Researcher: The surface this nanobody covers combines a helix, strands and loops of a DUF370 domain-containing protein from Eubacteriaceae.

The target is MLLHLGEDEMVLLKDIVAIINLEQDYIPKYTQEFLEIVEEKGLIKRISQNPKSFVLTEIDHKFFIYYSPISSSTLLKRMGFIDRLSQEELI

The starting nanobody, numbered sequentially along its chain, is QVQLVESGGGLVQAGGSLRLSCAASGITFSDYNMAWYRQDPGKQRALVARISWLKFIKYDDSVKGRFTISRDNAKNTVHLQMNSLKPEDTAVYYCNAAQGSEGLNYWGQGTQVTVSS

Modeller: All structures and binding outcomes here are computed rather than measured. Mutations are always in the nanobody, and the contact partners we name are the target's.

Researcher: Take W53Y/L54Y/S101W. In CDR2, W53 hydrogen-bonds to E39 and rests against R46, P51 and Y67, while L54 meets P51 and Y67. S101 in CDR3 touches I44.

Modeller: Predicted affinity is lower, and the mutant has no reliable placement. Three contacting side chains change shape together, so none can be singled out.

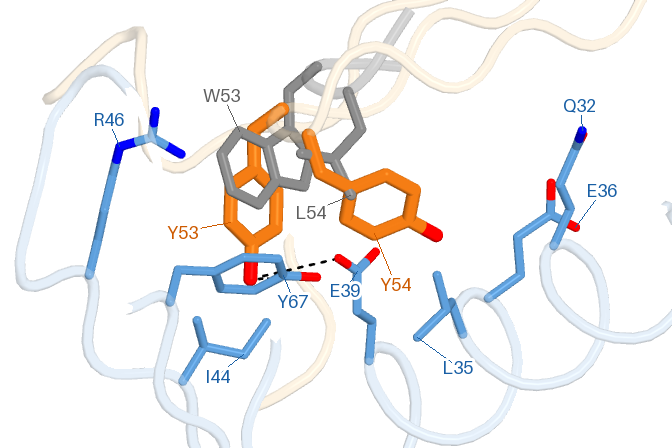
W53Y/L54Y near target E39, R46 and Y67, with old side chains gray, new ones orange and target residues blue. Here and below, any dashes link polar atoms that lie close in one sampled model; a bond that most other predictions lack is treated as absent in the text.

Researcher: And D31V/K58H? D31 in CDR1 grazes R46 and Q49; K58 in CDR2 has no steady partner.

Modeller: This also lowers predicted affinity, leaving the pose uncertain. Losing a negative charge near target R46 may matter.

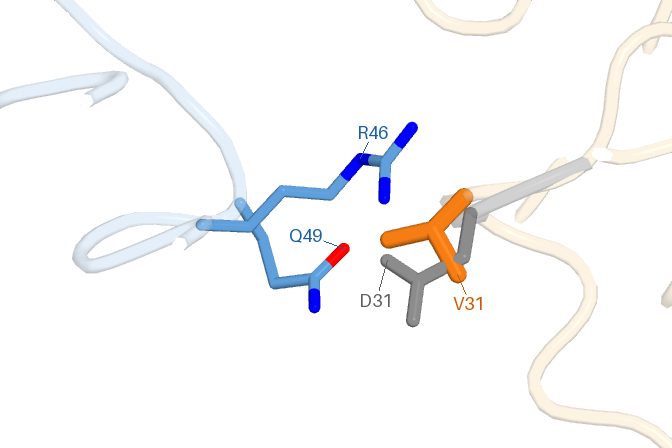
D31V overlaid on the earlier pose, beside target R46 and Q49.

Researcher: What about T28W/F56L? T28 in CDR1 brushes Q49, and F56 in CDR2 lies against I27, Q32 and L35.

Modeller: Predicted affinity drops, with no dependable pose. Leucine may cover that largely hydrophobic patch less well than a flat ring, though the bulky tryptophan could also interfere.

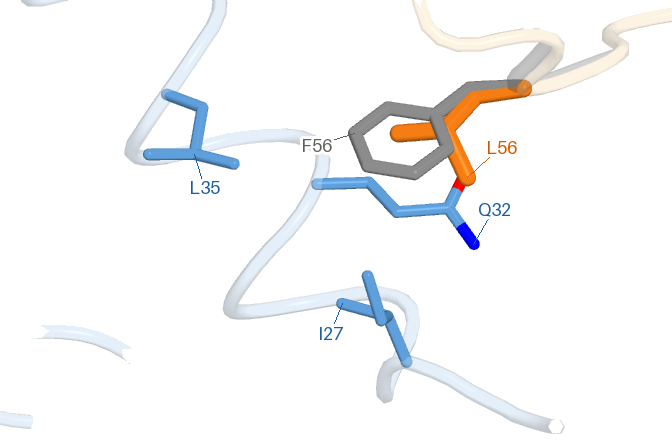
F56L overlaid on the earlier pose, with target I27, Q32 and L35.

Researcher: F56I/K58R changes the same ring and the unpartnered lysine.

Modeller: The complex is poorly defined and predicted affinity is lower. Arginine preserves the charge, so I suspect the lost ring.

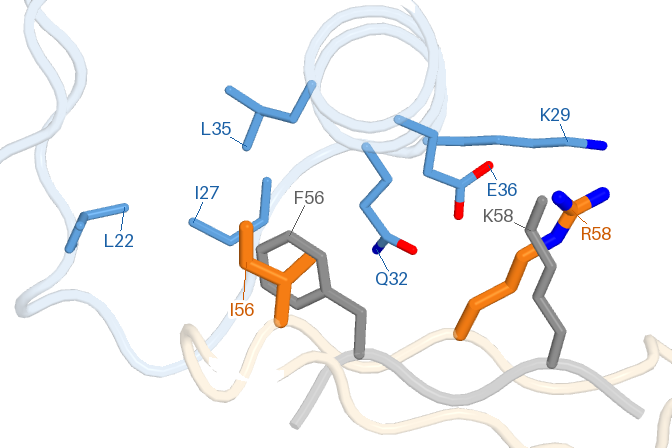
F56I/K58R near target I27, Q32, L35 and E36.

Researcher: S30V/L54G? S30 in CDR1 hydrogen-bonds to Q49, and L54 covers P51 and Y67.

Modeller: Lower predicted affinity, without a settled pose. Glycine leaves no side chain to cover that pair, a plausible cost.

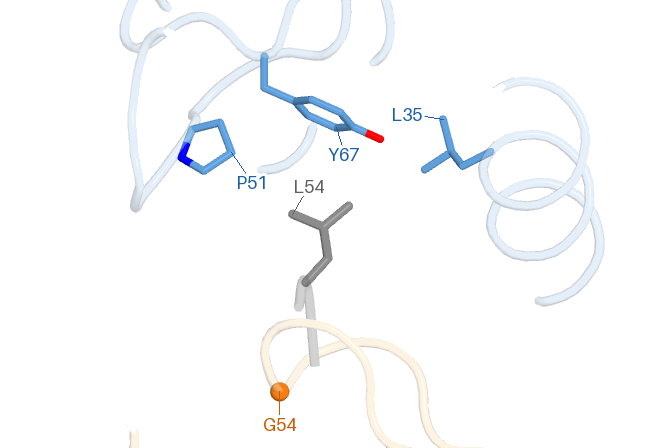
L54G overlaid on the earlier pose, near target P51 and Y67.

Researcher: L54Q/Q99I alters that leucine along with Q99 in CDR3, which only skims R46.

Modeller: Predicted affinity falls, and placement is unreliable. A polar amide probably suits the proline and tyrosine rings less well than leucine does.

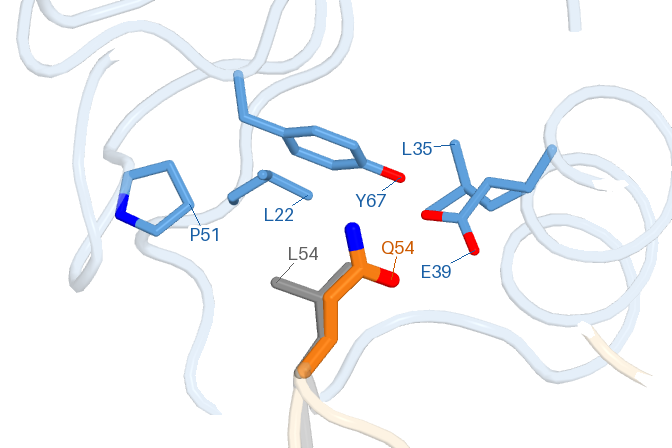
L54Q near target L35, P51 and Y67.

Researcher: How about D31E/G100A? D31 grazes R46 and Q49; G100 in CDR3 has no lasting contact.

Modeller: Predicted affinity is higher, and this becomes the working design. E31 lies against both target residues, forming a salt bridge with R46 and a hydrogen bond to Q49, while A100 brushes E40. Glutamate's extra carbon probably brings the charge within reach, though alanine may contribute.

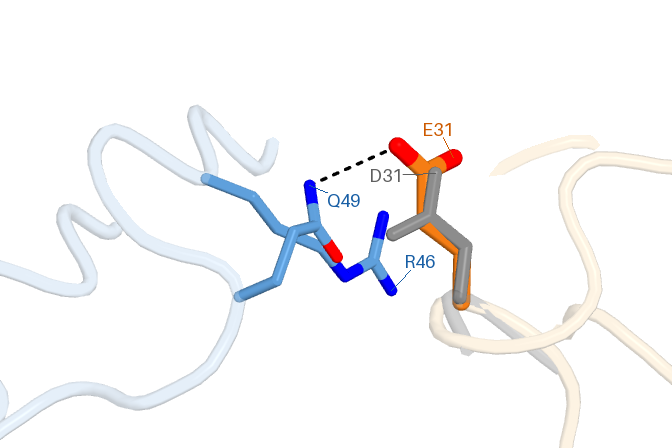
D31E beside target R46 and Q49.

Researcher: E31D/L54W/F56W shortens that glutamate and enlarges the residues facing P51 and Y67, and I27, Q32 and L35.

Modeller: Predicted affinity is far lower than the working design's, with no trustworthy pose. Aspartate likely gives up the reach, and the tryptophans may crowd the interface.

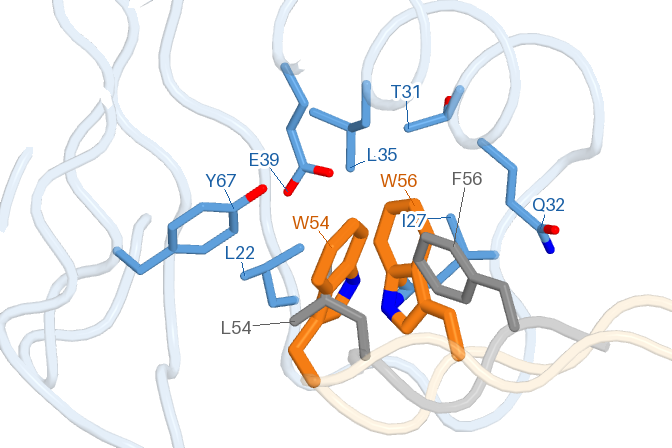
F56W/L54W near target I27, L35 and Y67.

Researcher: E31L/L54I/F56P changes those same three contact points.

Modeller: It lowers predicted affinity sharply, and the docking is uncertain. Leucine cannot form a salt bridge, isoleucine branches differently, and proline may distort CDR2.

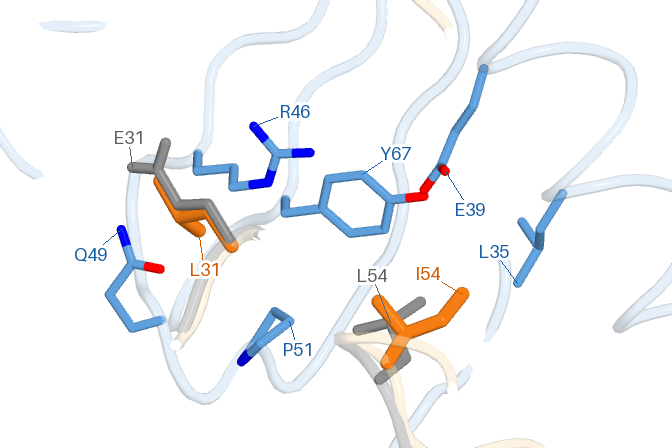
L54I/E31L overlaid on the earlier pose, with target R46, Q49, P51 and Y67.

Researcher: And E31D/L54Q, leaving F56 alone? E31 engages R46 and Q49, and L54 meets P51 and Y67.

Modeller: Much lower predicted affinity, and no clear pose. Keeping F56 is not enough, perhaps because both other contacts weaken.

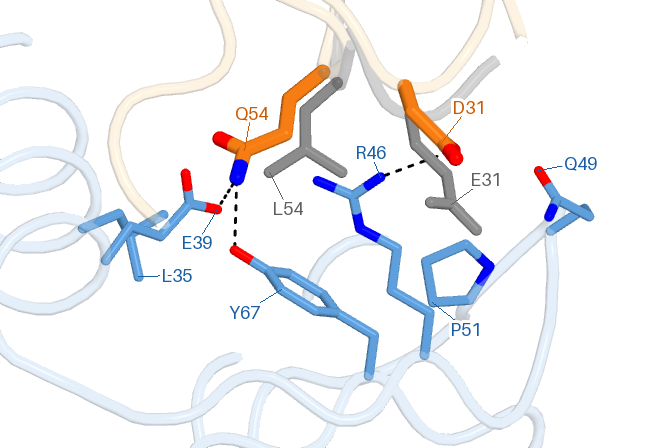
L54Q/E31D near target R46, Q49, P51 and Y67.

Researcher: L54P/F56R/S101T replaces both hydrophobic residues and the serine against I44.

Modeller: Predicted affinity falls a long way, with placement unresolved. Proline constrains the backbone and arginine brings charge to a greasy patch; either could be responsible.

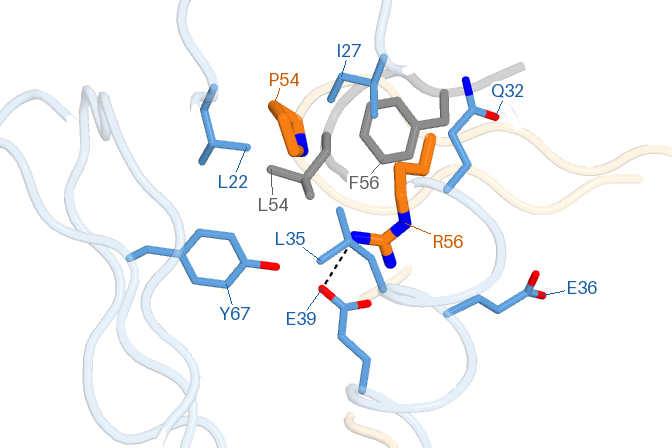
F56R/L54P near target I27, L35 and Y67.

Researcher: What of S30P/I57L? S30 hydrogen-bonds to Q49, while I57 in CDR2 has no steady partner.

Modeller: Predicted affinity is far higher, so both mutations join the working design. P30 rests against Q49, and L57 still has no steady contact. Elsewhere, W53 reaches Q49, K58 forms a salt bridge with E36, and S101 makes a backbone-to-backbone hydrogen bond with E39. Proline may stiffen CDR1, or leucine may reposition CDR2, seating the whole nanobody better.

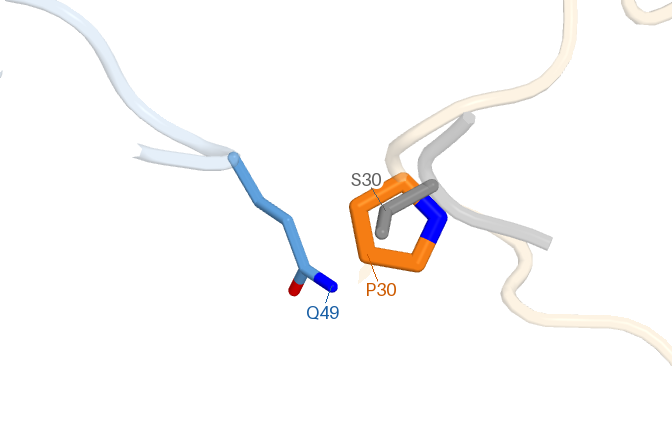
S30P beside target Q49.

Researcher: T28H/K58Q? T28 brushes Q49, and K58 now pairs with E36.

Modeller: Predicted affinity is much lower, and the pose becomes doubtful. Neutral glutamine cannot keep that salt bridge, which is the likelier cause.

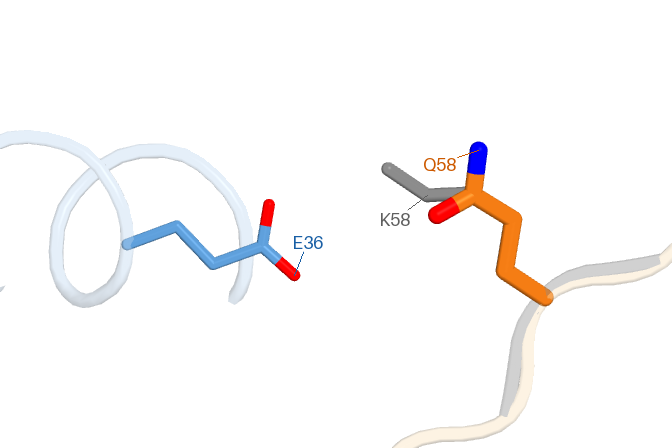
K58Q overlaid on the earlier pose, beside target E36.

Researcher: Consider R50Y/F56L/K58A. R50 in CDR2 and K58 both form salt bridges with E36; F56 covers I27, Q32 and L35.

Modeller: A steep drop in predicted affinity, with no credible placement. Target E36 loses its positive partners just as the neighbouring patch loses its ring, and the costs probably combine.

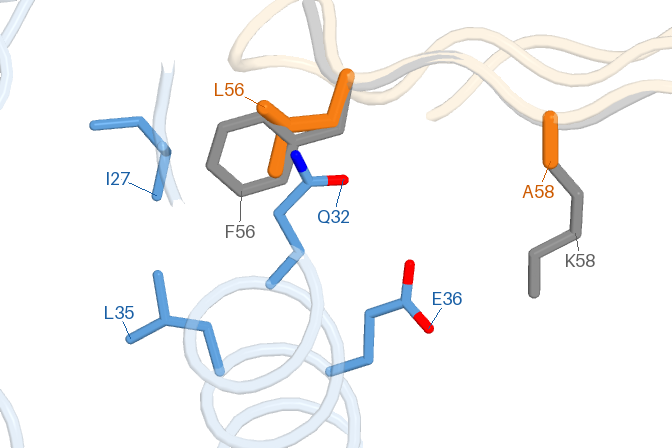
F56L/K58A overlaid on the earlier pose, with target I27, Q32, L35 and E36.

Researcher: Y32F/Q99D/E102R? Q99 skims R46, while Y32 in CDR1 and E102 in CDR3 lack steady contacts.

Modeller: This raises predicted affinity, and all three enter the working design. D99 forms a salt bridge with R46, S101 now nestles against E39, and F32 remains unpartnered. The new charge pair plausibly outweighs R102 sitting near the like-charged R46, but no mutation is tested alone.

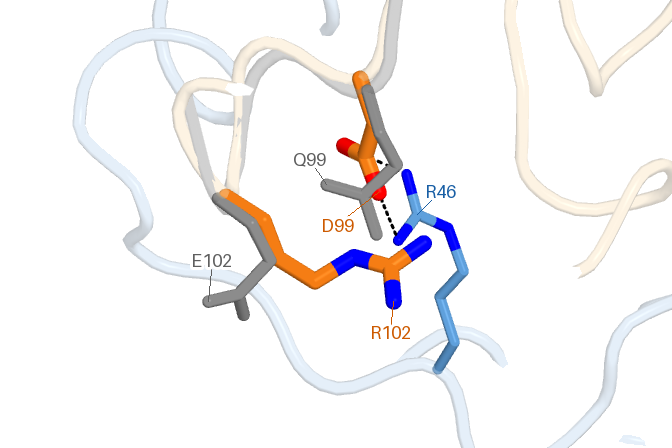
Q99D/E102R beside target R46.

Researcher: D99L/A100K changes that aspartate and the alanine, which now rests against E40.

Modeller: Predicted affinity is far lower. K100 touches E40 and forms a salt bridge with it, but L99 only grazes R46. The contact of W53 with Q49, the K58 bridge to E36 and the S101 backbone bond to E39 all disappear. The new charge pair apparently cannot make up for a wider loosening.

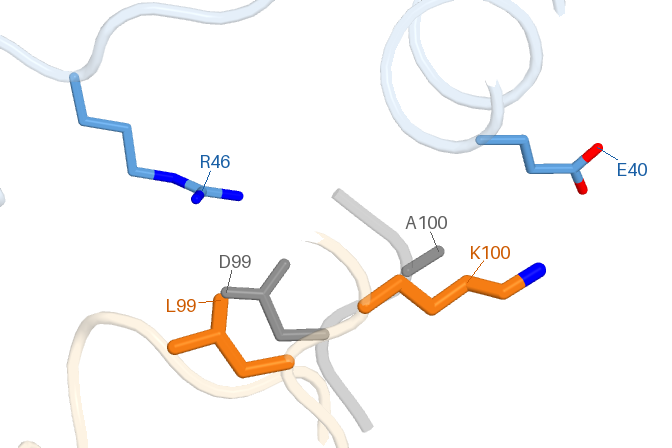
A100K/D99L beside target E40 and R46.

Researcher: And L54F/F56I/K58R? L54 meets P51 and Y67, F56 covers I27, Q32 and L35, and K58 pairs with E36.

Modeller: Predicted affinity ends up much lower, with an indeterminate pose. Hydrophobicity and charge are retained, which suggests that shape matters too.

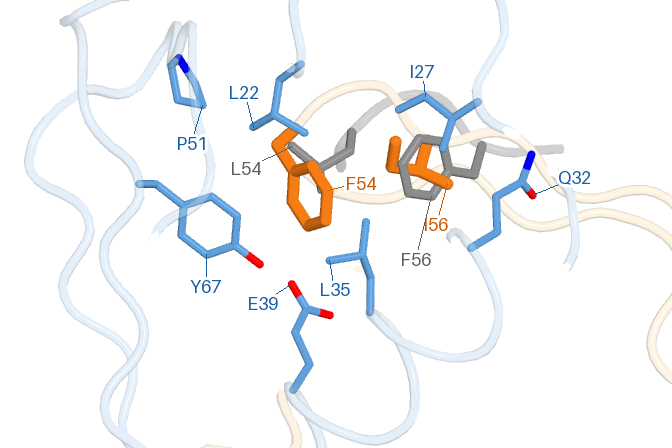
L54F/F56I near target I27, L35, P51 and Y67.

Researcher: Which design is best overall?

Modeller: The one carrying S30P/D31E/Y32F/I57L/Q99D/G100A/E102R. Its modelled interface is confident, and its predicted affinity is far higher than at the start.

Its sequence is QVQLVESGGGLVQAGGSLRLSCAASGITFPEFNMAWYRQDPGKQRALVARISWLKFLKYDDSVKGRFTISRDNAKNTVHLQMNSLKPEDTAVYYCNAADASRGLNYWGQGTQVTVSS

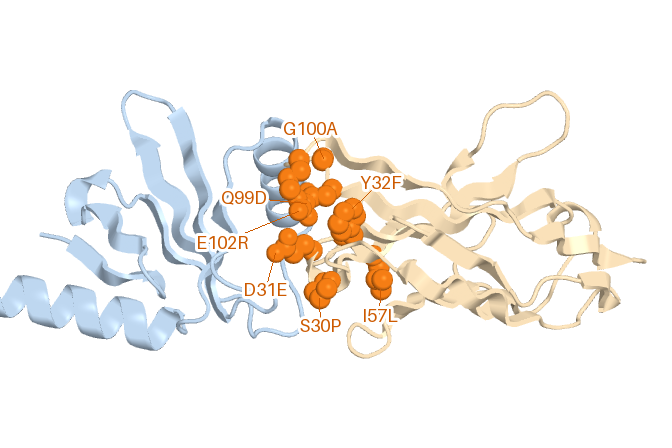
The whole final complex, with the target pale blue, the nanobody pale orange and side chains that differ from the start as orange spheres.

Researcher: So what does this target want from a binder?

Modeller: The predictions favor a closely fitted CDR2: W53 hydrogen-bonding to target E39 and lying against R46, Q49, P51 and Y67, leucine at 54 over P51 and Y67, and phenylalanine at 56 over I27, Q32 and L35.

Around that core they favor complementary charges, with the nanobody's R50 and K58 facing target E36, and D99 facing R46. In CDR1, glutamate at 31 has the length to touch R46 and hydrogen-bond to Q49, although its salt bridge is absent from the final model, and proline at 30 fits against Q49. In CDR3, small residues suit: A100 beside target E40, and S101 touching I44, hydrogen-bonding to R46 and pairing with the backbone of E39.

They disfavor reshaping positions 54 and 56, even conservatively, shortening E31, or removing the charges facing E36 and R46. Every mutant combines changes, so these preferences for single positions remain inferences.